Designing a minibinder against a DUF4125 family protein

The surface that our binder covered was a patchwork of helices and loops. The helices offered aromatic and aliphatic side chains, while the loops carried acidic residues, prolines and glycines with exposed backbone. This surface belonged to a DUF4125 family protein from Actinomycetaceae. Every structure and outcome here was predicted by a structural model, so the effects are plausible but have not been checked by experiment.

The target sequence: MEKLDPDLLEQVIDIEWDMFSTAPNEGGPADCQSQRGTFEIMRKAQAATWNNAVLESYLQDLRDAQAMGRNLMTEKYGRMEQVTFPEEYAKIAHLLPPVSEEVQSLVHELAALHLVWDREAAEKYPLLRGRGRPLTGRQGDPETSAQTYLEGEYSTFSARTLRLLVKREQDAFDSGENLVIEQLDATVRAYGWASIDAAEAHLRGKRKAPRG

The starting binder, 66 residues long: ETLAEYYESSSGDYDDYDIDELADLTSEERRRVYRRSRAQGRRFRPVEYDVDDFAFGSGLARALRE

This is the structural model for those sequences.
């Protein structure tokens, strides 16, 4: 696995934090918009599955968005509403940049790889993964699925970044890696667990047998 | 009007839910709660302000903090 350039990663996280912490919401800032440490854990766990080519290309996407006055975090959340709140999405669809046929195709390729990997994660770690987002979503269900989240996020990436990401992920798939499990592992270790197995066992101990 | 301006100015007749009450549930259990609430005519806020911007969601993140 390629060692990421810490300067590239820091620059990516800094821009993403700025976009996340300033994204508008009803009733003012949410508490999570002031908790950078948690945000860094989540974004670093995702980036840990990348290589430097993807990371550098995504940094350029972020800088391009800044130059245009765009906030990719706000756009991502708006795109996720297409599935979770389609009537609300209809009110904002005209405010989102169009998604090219190439981007849509690349996003679908990535979503297909992630679904295979996520099903394996759910099978291997059913208690921990079961506390997370559903793997896929139905139109109008208000909880965002992992699939909806990923499609919303990757639809904000440039085609250049998505091509690099497809190559990275296809290579990982061909080598027998599961990048969803690797992301989950990075996350649990950042929270202080020795392993995913340790976190799963902890949740198993919290489940009590039904009364007889 | 920009997307940011839309979200800053928008308001709605949404019921809030206590995310802590739902955080210990599985995704399937949460789905049942949402269906029951909708059958009773409640509207939930779009989930654009999830706590952690996390691919696996806040329920999994909360499980790791416990």
């Amino acid at each position: 696995m390629e060692k990421l350039d810490p300067d590239l990663l820091e620059q990516v996280i800094d821009i993403e934090w700025d976009m996340f912490s300033t994204a508008p919401n009803e009733g003012g800032p949410a508490d999570c918009q002031s908790q950078r440490g948690t945000f860094e854990i989540m974004r670093k766990a995702q980036a840990a599955t990348w290589n430097n080519a993807v990371l550098e290309s995504y940094l350029q996407d972020l800088r391009d968005a800044q130059a245009m006055g765009r906030n990719l975090m706000t756009e991502k959340y708006g795109r996720m509403e297409q599935v979770t709140f389609p009537e609300e999405y209809a009110k904002i669809a005209h405010l989102l940049p169009p998604v090219s046929e190439e981007v849509q195709s690349l996003v679908h390729e990535l979503a297909a790889l992630h679904l295979v990997w996520d099903r394996e994660a759910a099978e291997k770690y059913p208690l921990l993964r079961g506390r997370g987002r559903p793997l896929t979503g139905r139109q109008g269900d208000p909880e965002t699925s992992a699939q909806t989240y990923l499609e919303g996020e990757y639809s904000t990436f440039s085609a250049r970044t998505l091509r690099l990401l497809v190559k990275r992920e296809q290579d990982a798939f061909d080598s027998g890696e599961n990048l969803v499990i690797e992301q989950l592992d990075a996350t649990v270790r950042a929270y202080g667990w020795a392993s995913i197995d340790a976190a799963e066992a902890h949740l198993r101990g919290k489940r009590k047998a039904p009364r007889g | 009007e920009t997307l940011a301006e839309y979200y800053e100015s928008s308001s709605g007749d949404y019921d809030d839910y206590d995310i802590d009450e739902l955080a210990d549930l599985t995704s399937e259990e949460r789905r049942r709660v949402y269906r029951r609430s909708r059958a009773q005519g409640r509207r939930f806020r779009p989930v654009e302000y999830d706590v952690d911007d996390f691919a696996f969601g806040s329920g999994l993140a909360r499980a790791l903090r416990e």

At the start, the binder's first helix lay against target residues P24, T74 and I92. Its third helix faced the target from G130 to E143, and its fourth ran from target F20 and F39 across to Y191 and W193. Each candidate was made by mutating the best design so far, which I will call the template, and was then compared with it.

The first candidate combined A23->D with L64->I, and it came out far behind in the prediction. A23, in the binder's second helix, had made a backbone hydrogen bond to target R131. L64, in the fourth, had nestled among target L128, T187, V188, Y191 and W193. With both changed, the model could not place the binder reliably. Isoleucine branches close to the backbone and may have fitted that hydrophobic patch poorly, but the new aspartate could equally have been responsible.

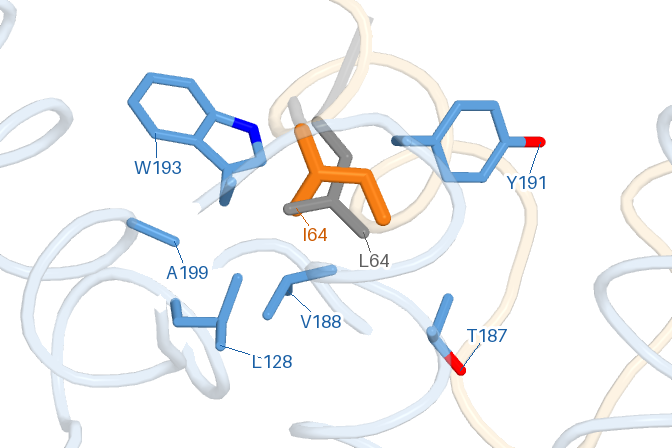
L64->I beside target L128, V188, Y191 and W193, with the old side chain gray, the new one orange and target residues blue. Only one of the repeated predictions is pictured each time, with dashes for its possible hydrogen bonds; a bond that most other predictions lack is treated as absent in the text.

Next came L60->E, which left the binder much less likely to bind, by the model. This fourth-helix leucine had rested against target L128, G132 and L184, with its backbone hydrogen-bonded to that of R131. The glutamate version found no dependable position, probably because a charge is costly to bury among leucines.

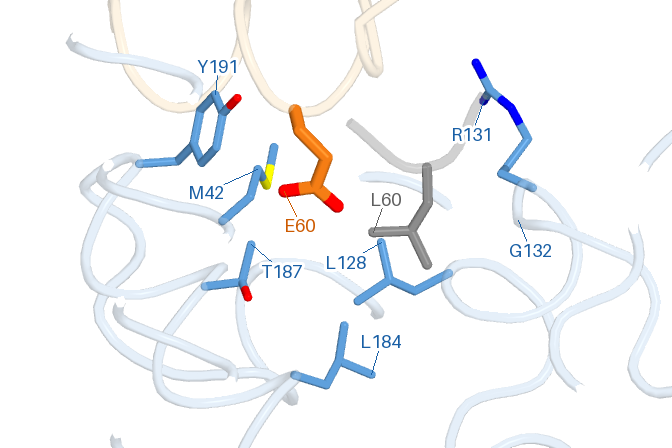
L60->E, overlaid on the earlier pose, with target L128, R131, G132 and L184.

The candidate carrying D24->E fell behind the template in the prediction. D24 sat in a binder loop and only grazed target R131, yet lengthening it by a methylene group left the binder's placement uncertain. So faint a contact did not explain the result.

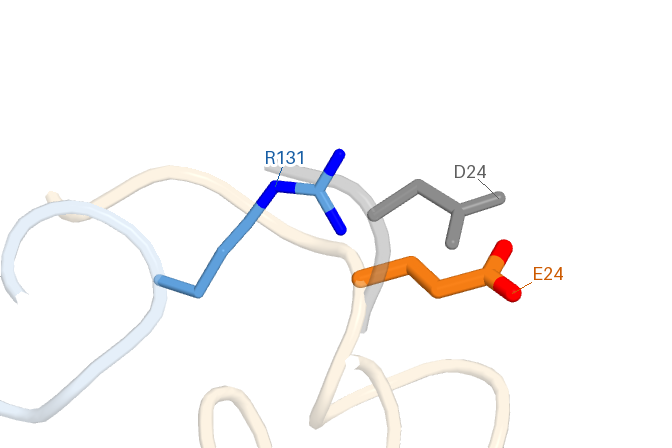
D24->E next to target R131.

R31->Q and R45->L were then tried together, and the pair came out far ahead in the prediction. In the third helix, R31 had formed a salt bridge with target D141 but had also sat near the positive charge of target R138. The neutral Q31 lay against target E143 and made a hydrogen bond there. In the loop before the fourth helix, position 45 exchanged a salt bridge with target E26 for leucine packing against N25.

The whole binder also shifted, and in the new arrangement its fourth helix had different partners. Binder F54 lay by target F20 and F39, L60 by V188 and Y191, and L64 by G192 and W193. Relief of charge repulsion may have helped, but with paired mutations and a changed pose, neither could take the credit alone. This candidate became the template.

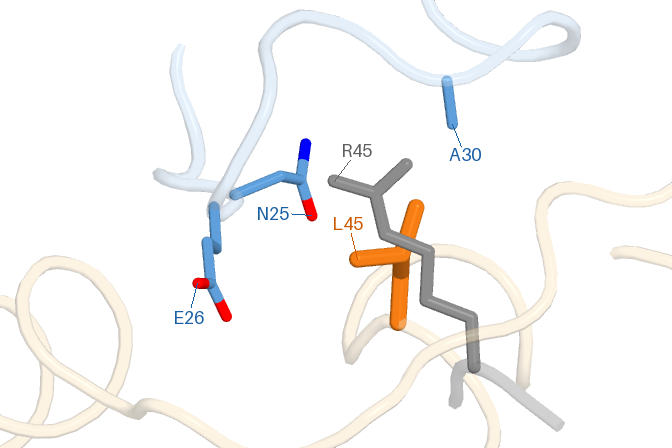
R45->L near target N25, E26 and A30, with the old binder overlaid on the new pose.

On that template, E48->D with D52->N made binding less likely, by the model. Both sat in the fourth helix. E48 had brushed target A30, and the shorter aspartate kept no lasting contact. D52 had leaned on target R133, close to the like charge of E143, whereas N52 hydrogen-bonded to E143. That looked like a local gain, but elsewhere binder V47 lost its packing against target F20 and binder S27 its hydrogen bond to G132, which may have outweighed it.

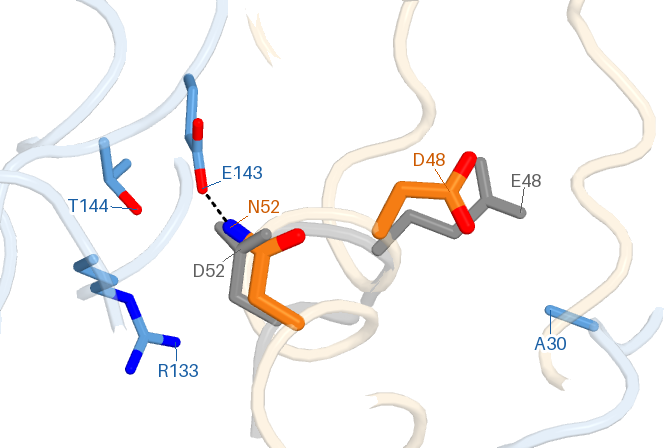
D52->N and E48->D with target A30, R133, E143 and T144.

With L45->Q, the next candidate came out behind in the prediction. The leucine had packed against target N25, while the glutamine only skimmed E26, G27 and F85. The pose moved, and binder Q31 lost its packing against target E143. This suggested that the loop benefited from a side chain making firm contact at position 45.

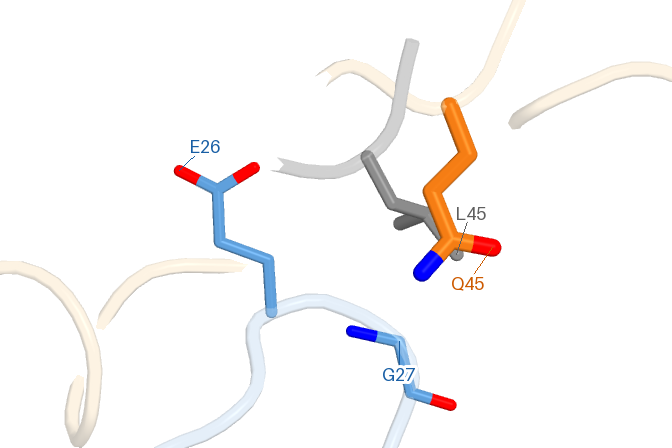
L45->Q near target E26 and G27, with the old binder overlaid on the new pose.

R30->H, in the third helix, gave a candidate that the model judged far less likely to bind. The arginine had donated hydrogen bonds to the backbone of target R131 and G132, and without it no reliable complex emerged. Histidine is shorter and mostly uncharged, so it presumably could not engage those backbone carbonyls in the same way.

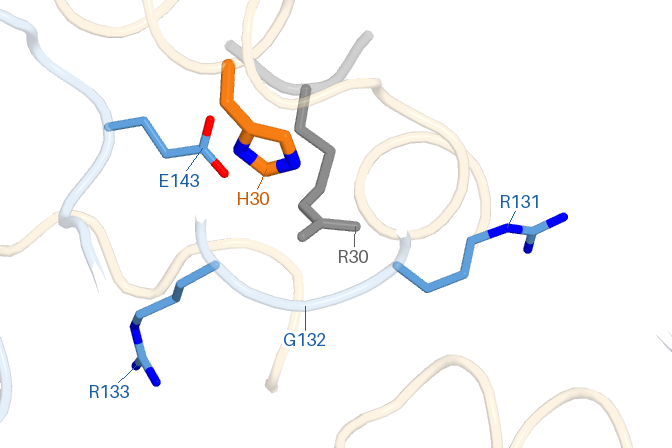
R30->H, superimposed on the earlier pose, with target R131, G132, R133 and E143.

Position 60 came up again with L60->G, and the prediction put it far behind. In this template the leucine lay against target V188 and Y191, with a backbone hydrogen bond to W193. The glycine version could not be placed with confidence. Glycine removes the side chain and tends to loosen a helix. Taken with the earlier glutamate, this pointed to a need for hydrophobic bulk here in either pose.

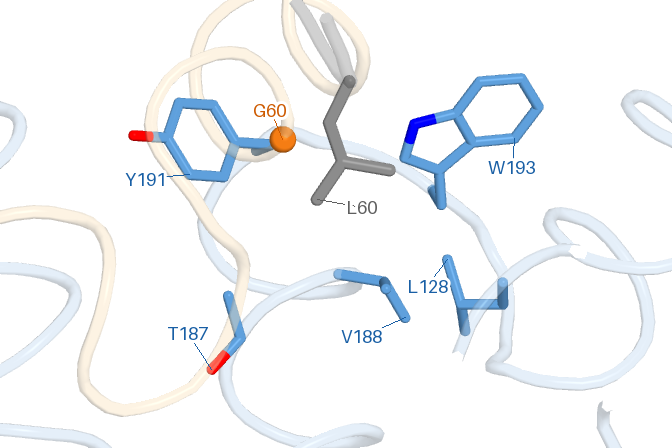
L60->G, superimposed on the earlier pose, with target V188, Y191 and W193.

A candidate pairing L25->Q with F54->W came out behind in the prediction. Loop position 25 made only glancing contact with target R131, before and after. W54 kept the phenylalanine's target neighbours, F20, C32, Q35, T38 and F39, and added a hydrogen bond to Q35. Meanwhile, binder Y34 came away from target P142 and E143. Perhaps the larger ring was accommodated at the expense of the third helix, though the two mutations were never separated.

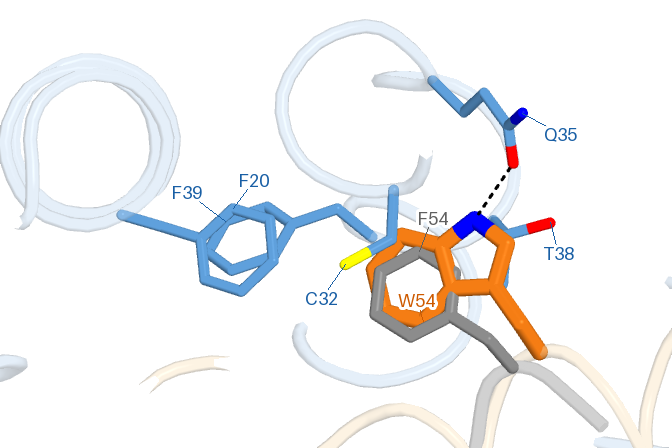
F54->W among target F20, C32, Q35, T38 and F39.

Y6->I together with A63->R made the binder much less likely to bind, by the model. Y6, in the first helix, had hydrogen-bonded to target E88 and rested on I92. A63, in the fourth, had touched target W193 and made a backbone hydrogen bond to H202. The mutated binder had no trustworthy pose. Isoleucine lacks the tyrosine's hydroxyl, and arginine needs far more room than alanine, so either could have done the damage.

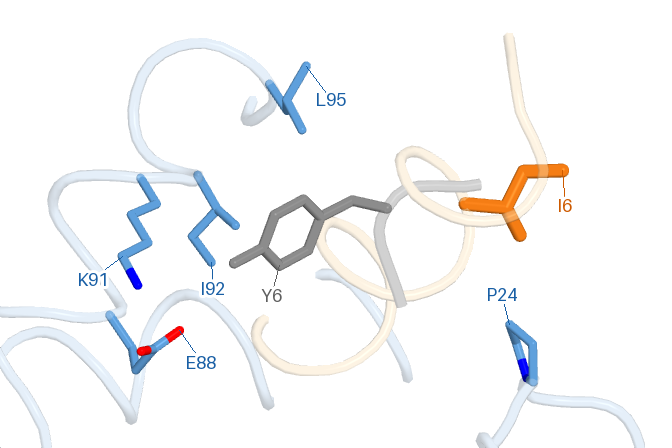
Y6->I, overlaid on the earlier pose, with target E88, K91, I92 and L95.

Then came Y34->N alone, which finished far behind in the prediction. From the third helix, the tyrosine had lain against target P142 and E143, while the asparagine held no stable contact. Nearby, binder R38 lost its hydrogen bond to the backbone of target T84. Aromatic rings pack well against proline, and a small polar amide was probably no substitute for that broad face.

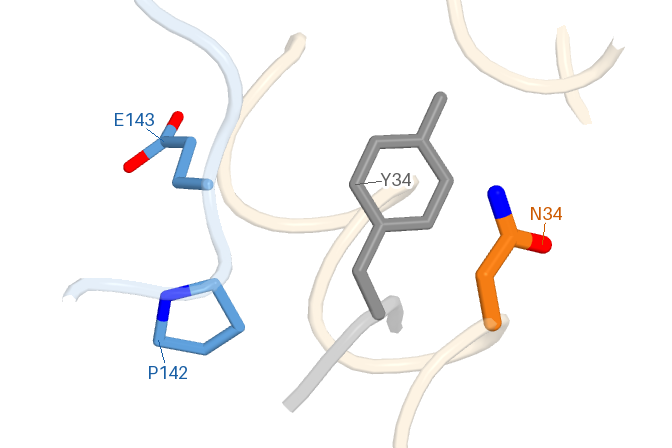
Y34->N beside target P142 and E143.

The candidate with L45->R and L64->K was more likely to bind, by the model. Arginine thus returned to position 45, but in a different role. In place of its original salt bridge, it stretched along target N25, E26 and A30 and hydrogen-bonded to the backbone of G28 and P29, which a leucine side chain cannot do. K64 kept the leucine's contacts with target G192 and W193, plausibly through its hydrocarbon stem. The richer contacts at 45 offered a tempting explanation, although neither mutation was tested alone. Both were carried into the new template, alongside Q31.

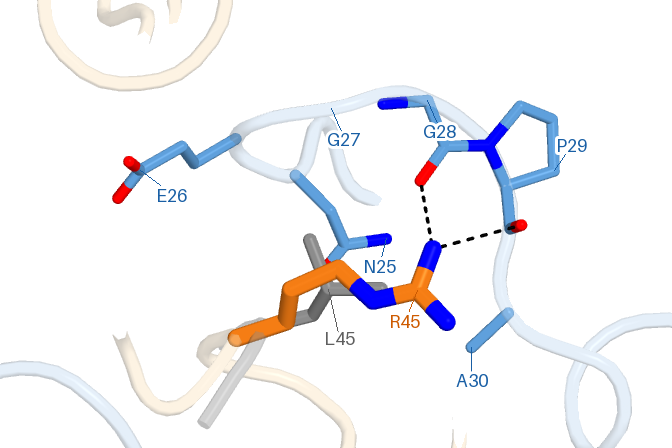
L45->R along the target loop from N25 to A30.

Y49->H followed, in the fourth helix, and it came out ahead in the prediction. The tyrosine had been surrounded by target Y77, M80, E81, T84 and T144, with a hydrogen bond to T84 and another from its backbone to R133. Histidine preserved all of this and also reached F85. Elsewhere, binder R30 gained a salt bridge with target E143, and binder E48 settled against A30. The smaller ring may have seated more comfortably while remaining able to hydrogen-bond. H49 joined the template.

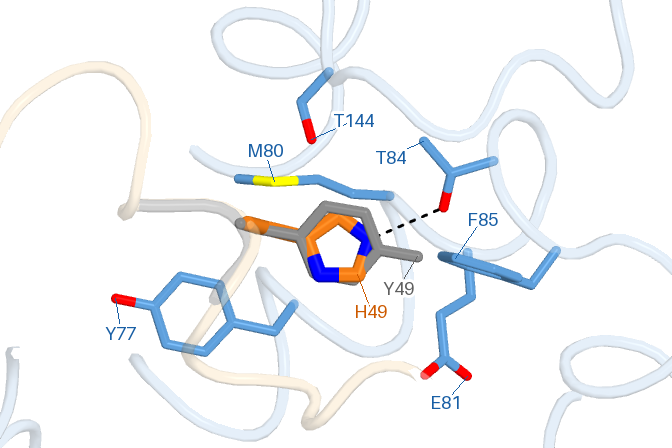
Y49->H among target Y77, M80, E81, T84, F85 and T144.

With L25->M, the prediction was essentially level. Methionine, like leucine, barely reached target R131 from this binder loop, so the exchange probably had little to act on. The salt bridge from binder R30 to target E143 disappeared without evident cost, and the template kept L25.

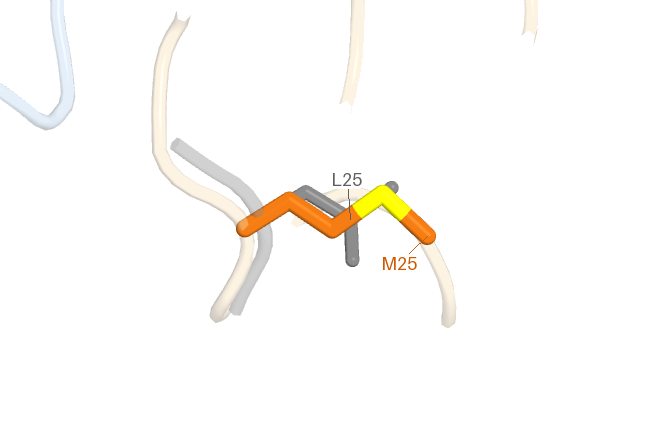
L25->M, with no target residue near enough to be drawn.

Combining Y17->R with I19->V lowered the modelled likelihood of binding. Y17, in a binder loop, had lightly touched target D31, and I19, in the second helix, had packed against it. Neither replacement kept a steady contact. One might have expected arginine to pair with that aspartate, but no such bridge appeared, and valine may simply have been too short to reach.

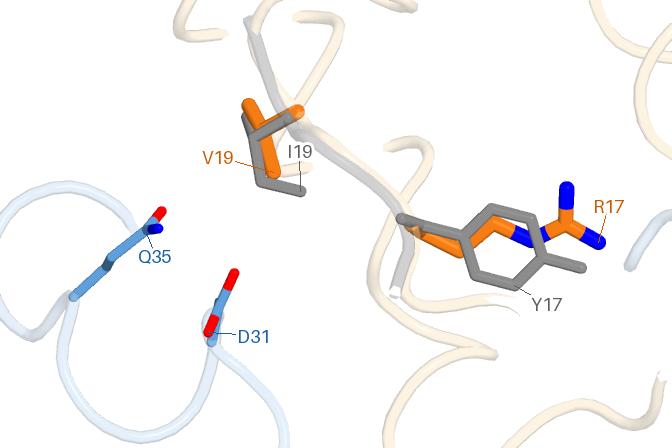
I19->V and Y17->R near target D31 and Q35.

The candidate bearing Q31->R and V47->T ran about even with the template in the prediction. R31 replaced the glutamine's packing and hydrogen bond with salt bridges to target D141 and E143. In the fourth helix, T47 kept the valine's contacts with target F20, Q33 and Y77 and added hydrogen bonding to N25. However, binder R30 lost its bonds to target G132 and E143. Gains and losses may have cancelled, and neither mutation was kept. The tie also cautioned against crediting Q31 alone for the earlier large advance.

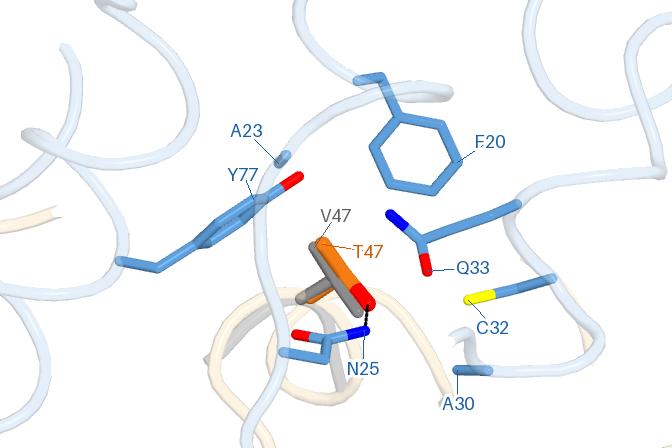
V47->T with target F20, N25, Q33 and Y77.

D50->E and A61->N, both in the fourth helix, put the next candidate behind in the prediction. E50 retained the aspartate's packing against target F20 and its hydrogen bonds to Y77 and Y149, and added a salt bridge with K76. N61 lay against target Y191, as alanine had. The visible loss was a hydrogen bond from binder S27 to target E143, so the contacts gave little explanation, though larger side chains may have crowded the helix.

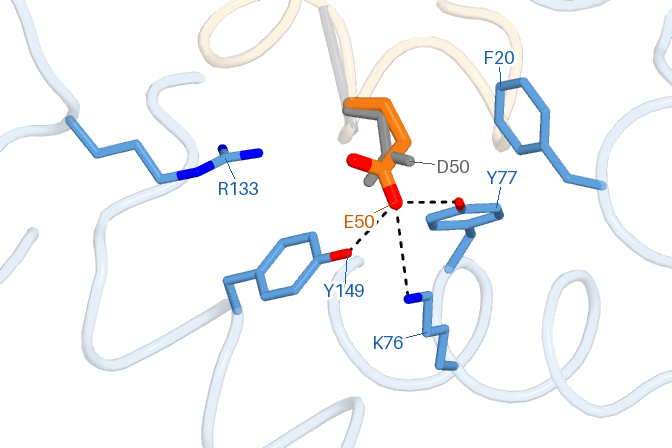
D50->E among target F20, K76, Y77, R133 and Y149.

A61->L on its own left the binder far less likely to bind, by the model. The leucine still touched target Y191, and binder H49 and D50 even gained polar contacts. But binder Y34 and R38 both lost their packing against target P142, and E48 parted from A30. Extra bulk at 61 may have nudged the binder away from these distant contacts, a reading that also fitted the asparagine candidate. The template kept its alanine.

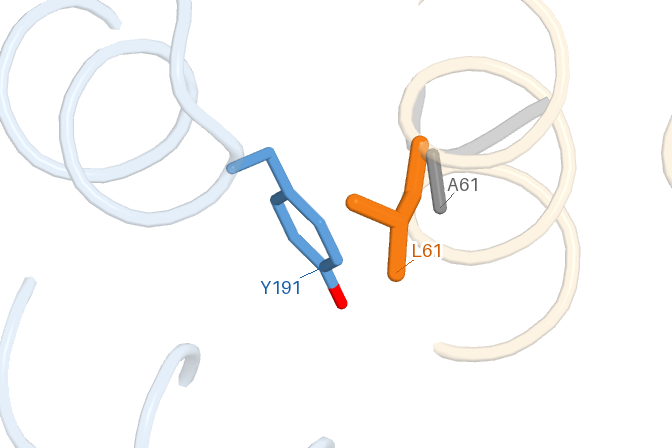
A61->L against target Y191.

The best design overall was therefore the template that emerged from Y49->H. It differed from the start by R31->Q, Y49->H and L64->K, since position 45 had returned to arginine. It came out far ahead of the starting binder in the prediction, with a confidently modelled interface.

Its sequence: ETLAEYYESSSGDYDDYDIDELADLTSEERQRVYRRSRAQGRRFRPVEHDVDDFAFGSGLARAKRE

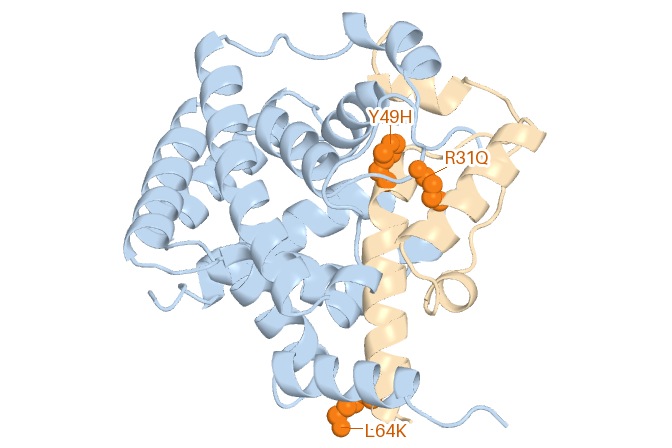
The whole final complex, with the target pale blue, the binder pale orange and the side chains that differ from the start as orange spheres.

So what did this target want from a binder? Along the fourth helix, the predictions favored a hydrophobic side chain at 60 against target V188 and Y191, a small alanine at 61, and histidine over tyrosine at 49, beside target T84 and F85. The best design also kept F54 against target F20 and F39, D50 bonded to target Y77 and Y149, and A63 and K64 by W193, while Y6 in the first helix met target E88 and I92. Those positions were only changed in pairs, so their individual preferences remained less certain.

At the target's loops, the predictions favored an arginine at binder position 30 to reach the backbone of R131 and G132, and an aromatic ring at 34 to cover P142. More tentatively, they favored an arginine at 45 along the target stretch from N25 to A30. Position 31 accepted glutamine, or arginine when accompanied by T47. The things to avoid were a negative charge or glycine at 60, bulk at 61, and shorter replacements at 30 and 34. Nor did the predictions reliably reward an extra hydrogen bond or salt bridge, since several candidates gained one locally, lost contacts elsewhere, and came out behind.